# Side-chain swaps in a minibinder for cobalamin adenosyltransferase

The target is cobalamin adenosyltransferase: MTELTYSFQQNTVTLDLAKKMLEKAEEKGKELGMKFAISIVDKAGNLKAFSAMDGAPVLALEIAQNKAFSAAAYNRATHEWYDRLKDDPPLMEGLVHTNRLVIFGGGYPIQLNGECIGGIGVSGGHYTHDMQVCEAALELLAETVKEA

The starting binder is: SNTLKIVIDLKGEEITQEIDLARPGVYVMVFDKAGLALTVKVRKDEVTVTIAGDEDADEEDRETLRRVARRVRRAYRRVRRRLQ

Folding the sequences together gives this model.
């Protein structure tokens, strides 16, 4: 008989990486001339690091956290939901009432080597700009190779 | 489908990545032992594949990643033609 496995290991984003991702996202926000809330959650969807640029809209703080959570929880960028839902009105109308679920852009899973290790969420502009800020932060992962 | 699955092994470090070529996304693969990273950024109208790392990195490993990059670009063009 096969032995019962009681636990398994998962990798999660480190605080060091999360802080550097916030810095990169803030730099991109300044480049765009916009003020963002930026949230990093760990593999379990718990808040790992957060920054709100001075002047970020107050509602953006909660939305950024929900975007990060949504992305990590489903290992799926939040903008991917619309294509799944646009041709299924009952699901679209029902699913948008799910707490913390965001179905528009600005949330990305933090994937390293094909494994989701957390999520990033950005809010404060139109979601296409929120997405650009997420992408800038995610590109940082490749930059650390030079320092090794 | 619009998803490309790639498997890359450099210096015994094997990484599997699934890439959705129909939607915006960023996929980063870091090969610590080889000192290289591969980034795939999918946009509506383009795909960007970037290879980063020390100039000392093994040329054979770099060429392996270049072959993967070409495969990604070809797959993206096929997906784009289908979506037009």
């Amino acid at each position: 008989m096969t032995e019962l496995t009681y636990s398994f290991q998962q990798n999660t984003v480190t605080l060091d990486l999360a802080k550097k991702m916030l810095e990169k996202a803030e730099e991109k926000g300044k480049e765009l001339g916009m003020k963002f809330a930026i949230s990093i959650v760990d593999k379990a969807g718990n808040l790992k690091a957060f920054s709100a640029m001075d002047g970020a809209p107050v509602l953006a703080l909660e939305i950024a956290q929900n975007k990060a959570f949504s992305a990590a929880a489903y290992n799926r960028a939040t903008h991917e939901w619309y294509d799944r839902l646009k041709d299924d009105p009952p699901l679209m109308e029902g699913l948008v009432h799910t707490n913390r679920l965001v179905i528009f852009g600005g949330g990305y899973p933090i994937q390293l080597n094909g494994e989701c290790i957390g999520g990033i969420g950005v809010s404060g502009g139109h979601y296409t700009h929120d997405m650009q800020v997420c992408e800038a932060a995610l590109e940082l992962l490749a930059e650390t190779v030079k320092e090794a | 489908s619009n998803t490309l699955k790639i498997v890359i092994d450099l210096k015994g470090e094997e990484i599997t990545q699934e890439i959705d070529l129909a939607r915006p996304g960023v996929y980063v693969m870091v090969f610590d032992k080889a000192g290289l990273a591969l980034t795939v950024k999918v946009r509506k109208d383009e795909v960007t594949v970037t290879i980063a790392g020390d100039e000392d990195a093994d040329e054979e490993d770099r060429e392996t990643l270049r072959r993967v990059a070409r495969r990604v670009r070809r797959a993206y063009r096929r997906v784009r033609r289908r979506l037009q």

None of these binders has been made or tested, so every structure and binding effect here is computed, not measured.

## G25A + L36E + A37S + R43L

Should we expect G25A + L36E + A37S + R43L to boost binding? No, expect a steep decline. In the starting binder, A37 rests against target A142 and V145, L36 grazes V145, and R43 forms a salt bridge with target E135. Polar groups may suit that greasy patch poorly, but the variant cannot be placed reliably on the target, and no single swap can be blamed.

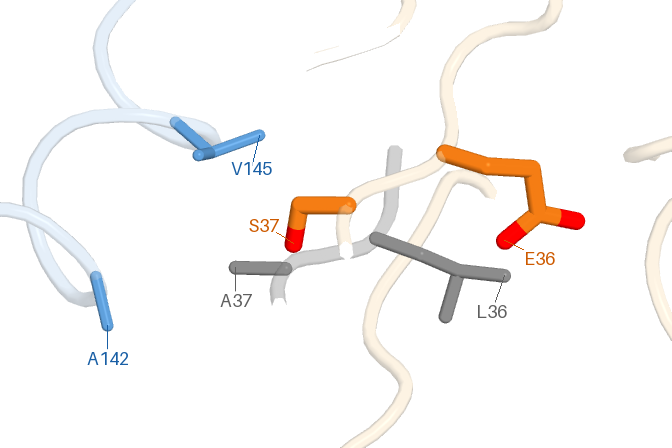
A37S and L36E near target A142 and V145, with old side chains gray, new ones orange and target residues blue. Dashes in these pictures mark polar contacts in a single prediction; the text goes by what most predictions agree on, which may be fewer bonds.

## R43H

Suppose we are deciding whether to order R43H: does it bind better or worse than the running best? Neither; the prediction is about the same. Histidine in this binder loop trades the salt bridge with target E135 for a faint touch, suggesting that the bridge contributes little. We keep the starting design.

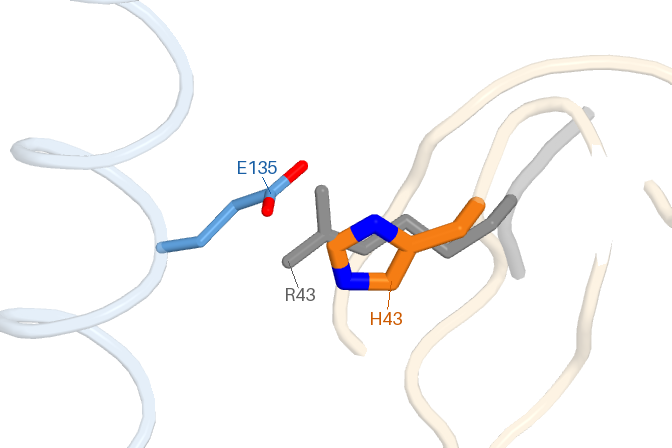
R43H beside target E135.

## D32K

Can you tell how binding shifts, if at all, with D32K? It is predicted to shift upward, making this the running best. Neither side chain holds a steady target contact from this loop, so contacts don't explain the gain. A positive charge may simply suit an acidic target better than a negative one.

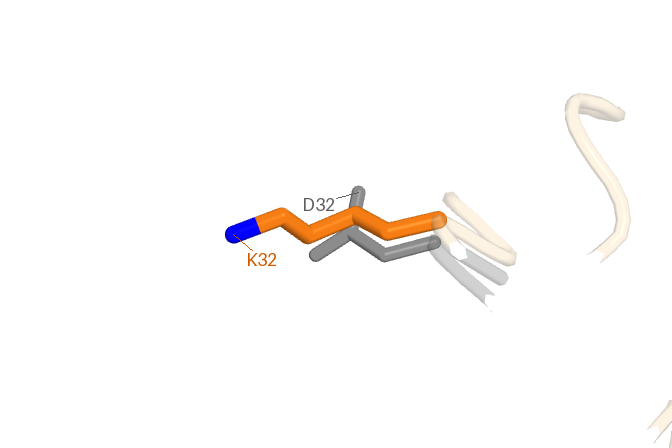
D32K, with no target residue near enough to draw.

## D20N

Should we expect D20N to strengthen binding? Yes, a large boost is predicted, and we carry the swap forward. On the binder's second strand, D20 sits close to target E80, negative against negative. Asparagine is similar in size but neutral, and it hydrogen-bonds to E80. Turning repulsion into attraction probably drives the gain, and binder Q17 also picks up a hydrogen bond to target Q111.

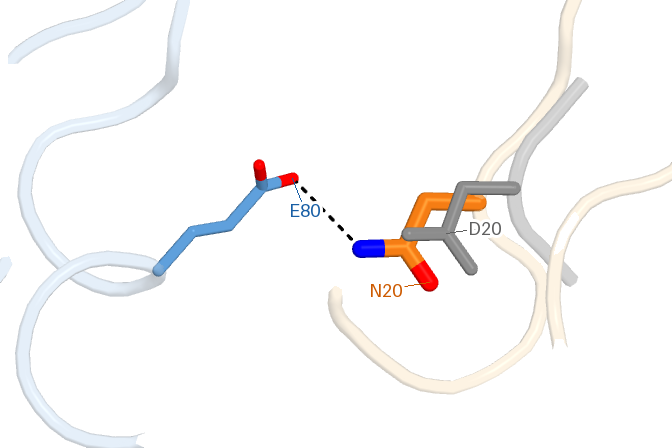
D20N beside target E80.

## M29H

Does M29H bind better or worse than the running best, now D20N + D32K? Worse; predicted binding drops. On the binder's third strand, methionine only brushes target N113, while histidine presses against it. Binder A37 meanwhile loses contact with target A142, so the new contact may come at the expense of fit elsewhere.

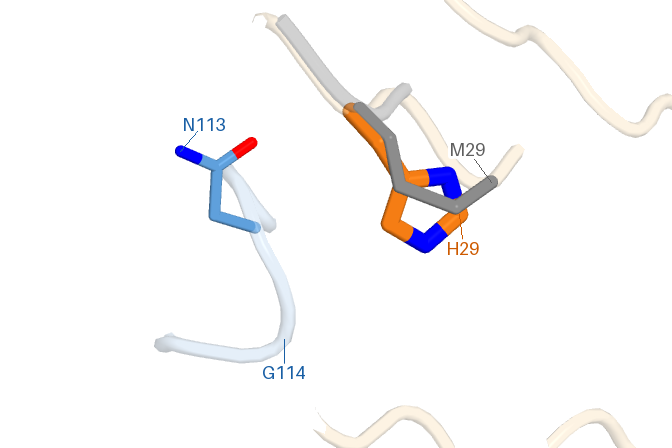
M29H near target N113 and G114.

## K32L

How does binding shift, if at all, with K32L? It shifts sharply downward in the prediction. The binder's lysine grazes target T144, and leucine merely grazes target A148. Such slight contacts hardly explain the drop, so the lost positive charge is the likelier cause.

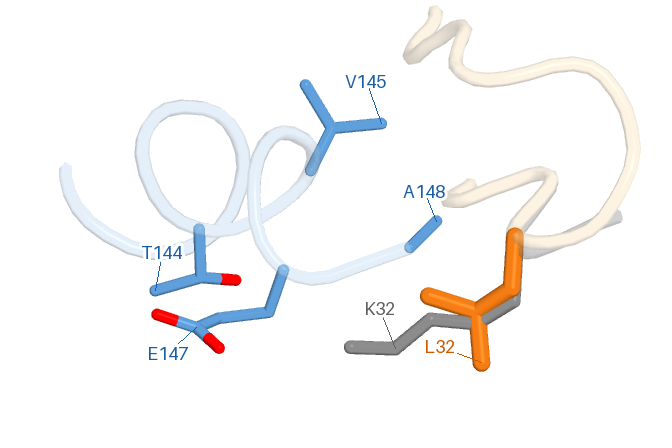
K32L near target T144, V145, E147 and A148.

## M29R

Should we expect a boost from M29R? No, expect a large decline. Methionine lies lightly against target N113, whereas the arginine variant has no dependable modelled position on the target. Since histidine also loses ground, this strand site may tolerate polar replacements poorly.

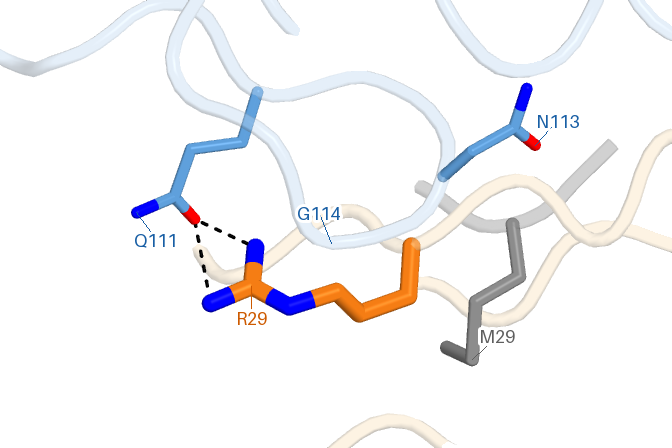
M29R near target Q111, N113 and G114.

## I15T + K32I + A37L + T39I

If we order I15T + K32I + A37L + T39I, do we get better or worse binding than the running best? Much worse, by prediction, with no trustworthy bound arrangement. Beforehand, binder I15 leans on target N113, binder A37 fits against target A142 and V145, and binder T39 skims A142. Larger side chains may crowd that helix, and K32's charge is gone too, but we cannot separate these effects.

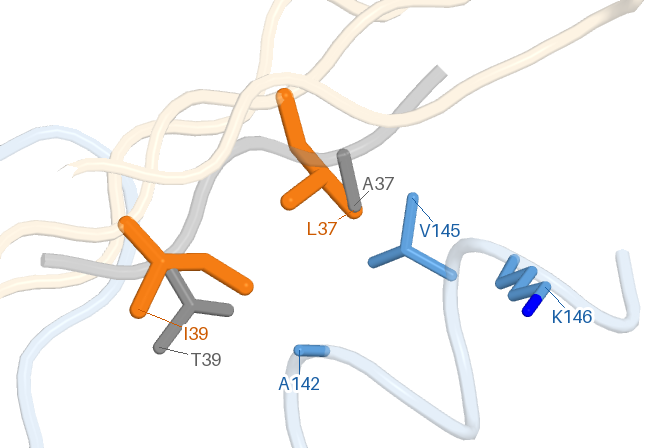
A37L and T39I near target A142, V145 and K146.

## T16I

Can you say which way binding moves, if either, with T16I? The computed shift is downward. From the binder's second strand, threonine and isoleucine both make only glancing contact with target N113 and G114, so the contacts leave this loss unexplained.

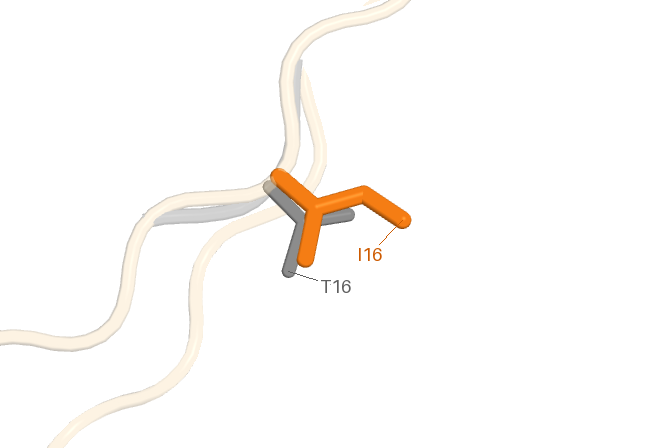
T16I, with no target residue close enough to show.

## K32P

Is K32P likely to boost binding? No, expect a steep fall. Lysine's light touch on target T144 disappears, and proline makes no lasting contact. Proline may constrain the binder loop, but aspartate, leucine and proline all trail lysine here, which points again to positive charge.

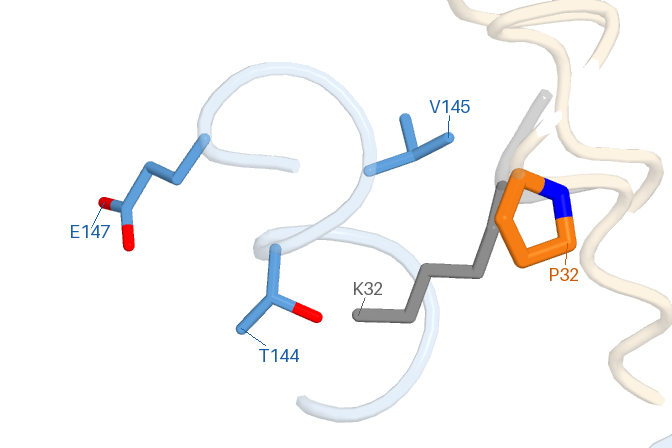
K32P near target T144, V145 and E147.

## Q17E

Would Q17E bind better or worse than the running best? Far worse, the prediction says. Binder Q17 hydrogen-bonds to target Q111 and the backbone of target G114; glutamate keeps only the latter bond. Glutamine's amide can both donate and accept, whereas charged glutamate only accepts, which may explain the loss. The bond from binder N20 to target E80 also goes.

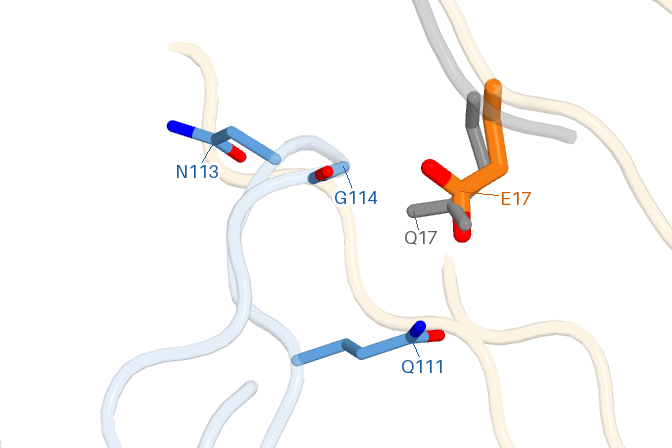
Q17E near target Q111, N113 and G114.

## F31Q

What shift in binding, if any, comes with F31Q? A downward one is predicted. The ring on the binder's third strand just reaches target V145, while glutamine has no stable target contact. Farther away, binder P24 loses its packing against target H79, so the ring may help by holding the binder in shape.

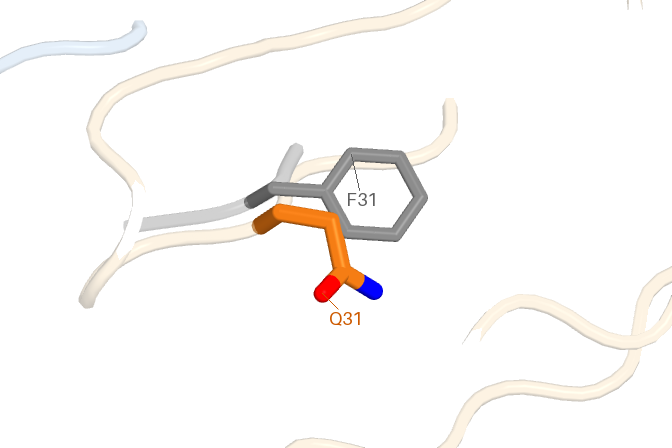
F31Q, with no target residue within drawing range.

## V28K

Should we expect V28K to improve binding? No, expect a marked decline. Binder V28 pairs backbone to backbone with target N113 and nestles against target L141 and A142. Lysine keeps the pairing and adds hydrogen bonds to target T144 and the L141 backbone, yet binder V26, V30 and A37 lose their packing against target E135, V145 and A142, respectively. The new bonds apparently cannot repay a disrupted fit along the helix.

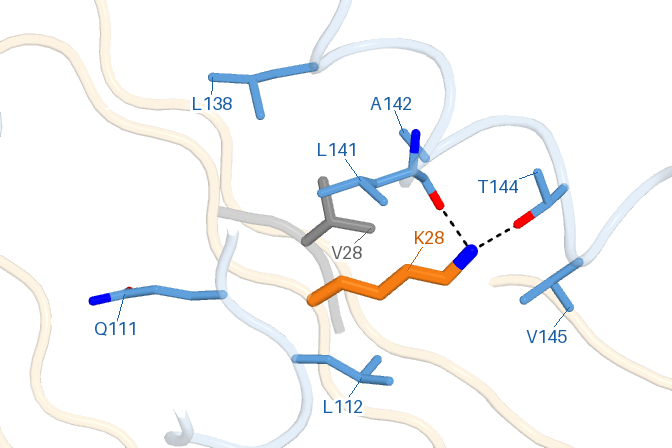
V28K among target residues including L112, L141, A142 and T144.

## V28F

And if we order V28F, does it bind better or worse than the running best? Worse; modelled binding drops steeply. The ring keeps valine's contacts and also reaches target L112 and V145, but binder V30 loses its hold on V145, and binder A37 on target A142. As with lysine, a larger side chain seems to displace its neighbours, even when it is hydrophobic.

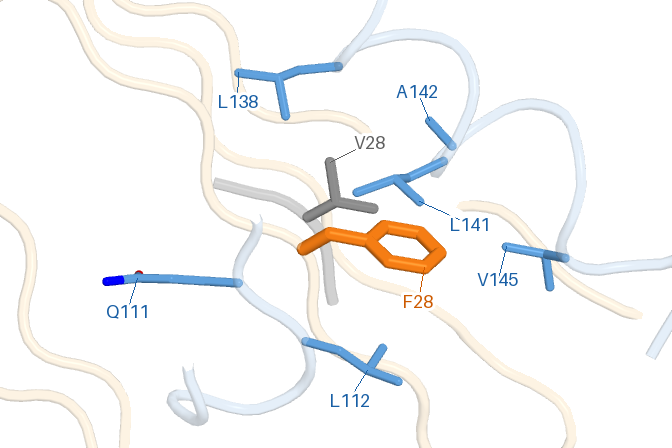
V28F among target residues including L112, L141, A142 and V145.

## I15L + G25A + F31P + K41Q

How does binding respond, if at all, to I15L + G25A + F31P + K41Q? It is predicted to fall a long way, and no convincing complex emerges. Glutamine cannot keep binder K41's salt bridge to target E139, proline may distort the third strand, and alanine adds bulk where binder G25 skirts target Y108 and E135. Any of these could contribute.

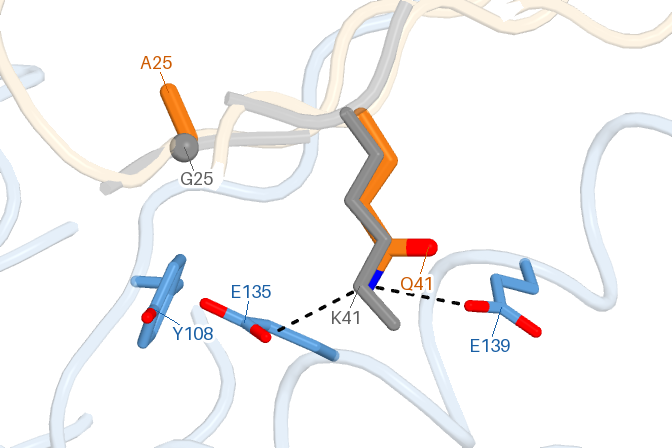
K41Q and G25A near target Y108, E135 and E139.

## I6L + R23S + R43S + D54R

Should we expect I6L + R23S + R43S + D54R to boost binding? Yes, a boost is predicted, and all four swaps join the running best. Binder R23 forms a salt bridge with target D83 but sits near the like charge of target K86. Serine sheds both interactions and hydrogen-bonds to target H79. In another binder loop, R54 bonds to the backbone of target V145, where aspartate has no steady contact.

Binder L6 and S43 make no lasting target contact, and N20 loses its bond to target E80. The gain belongs to the swaps as a set.

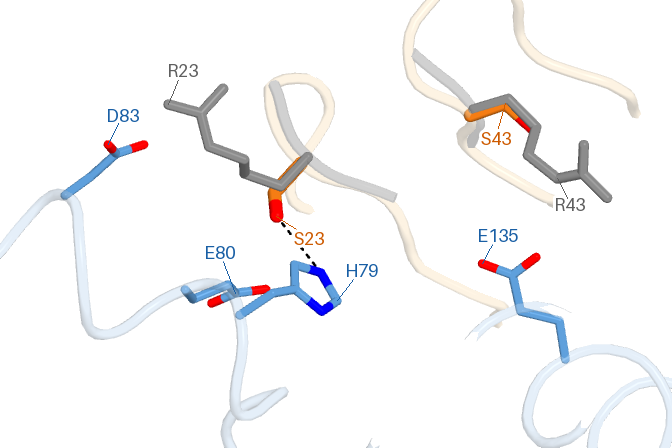
R23S and R43S near target H79, E80, D83 and E135.

## G25I

Does G25I bind better or worse than this running best? Worse; expected binding drops. Glycine scarcely meets target Y108 and E135, while isoleucine settles against target A77 and P109. However, binder Q17 and S23 lose their hydrogen bonds to target Q111 and H79, and binder P24 comes away from target M131. The added bulk seems to reseat the binder, and new hydrogen bonds elsewhere don't compensate.

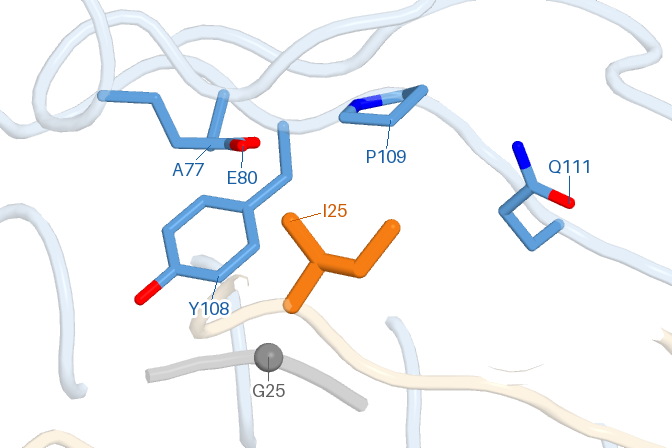
G25I near target A77, E80, Y108, P109 and Q111.

## T3K + L6V + I15V + S23A

Can you tell how binding shifts, if at all, with T3K + L6V + I15V + S23A? No real shift is predicted, so the running best stays. Binder positions 3 and 6 remain off the interface, and V15 rests on target N113 as isoleucine does. Binder A23 gives up the hydrogen bond to target H79, while binder N20 regains its bond to target E80, perhaps an even trade.

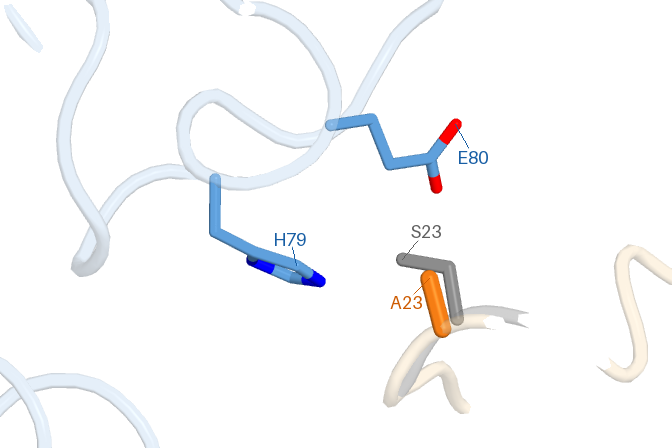
S23A beside target H79 and E80.

## What this target wants from a binder

The best design overall carries I6L + D20N + R23S + D32K + R43S + D54R and is predicted to bind far better than the start, in a confidently modelled complex: SNTLKLVIDLKGEEITQEINLASPGVYVMVFKKAGLALTVKVSKDEVTVTIAGREDADEEDRETLRRVARRVRRAYRRVRRRLQ

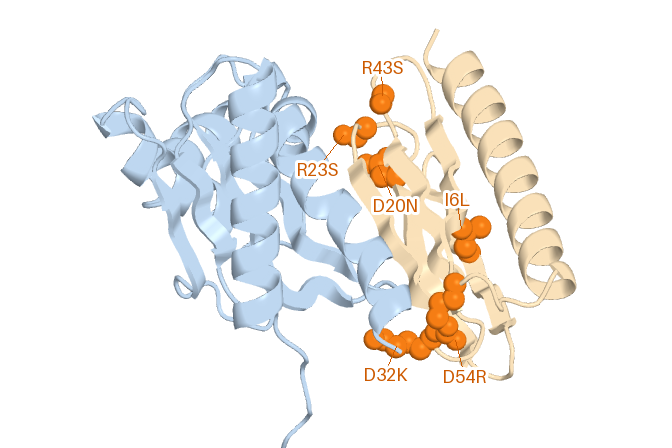
The whole final complex, with the target pale blue, the binder pale orange and side chains that differ from the start as orange spheres.

The predictions favor compact hydrophobic side chains at binder V26, V28, V30 and A37, set against the target helix from E135 to V145, with the backbones of V28 and V30 bonded to target N113. Around them, binder I15 rests on N113, and binder P24 on target H79 and M131.

At the rim, they favor neutral amides at binder positions 17 and 20, facing target Q111 and E80, and lysine at binder position 32. Binder K41 pairs with target E135 and E139, whereas a salt bridge from position 43 looks dispensable. A small residue at 23 and arginine at 54 are supported only in combination with other swaps.

The predictions disfavor negative charge at binder positions 17, 20 and 32, and extra bulk at 25 or 28, even when it adds contacts. They also favor keeping binder T16, M29 and F31, however lightly these meet the target.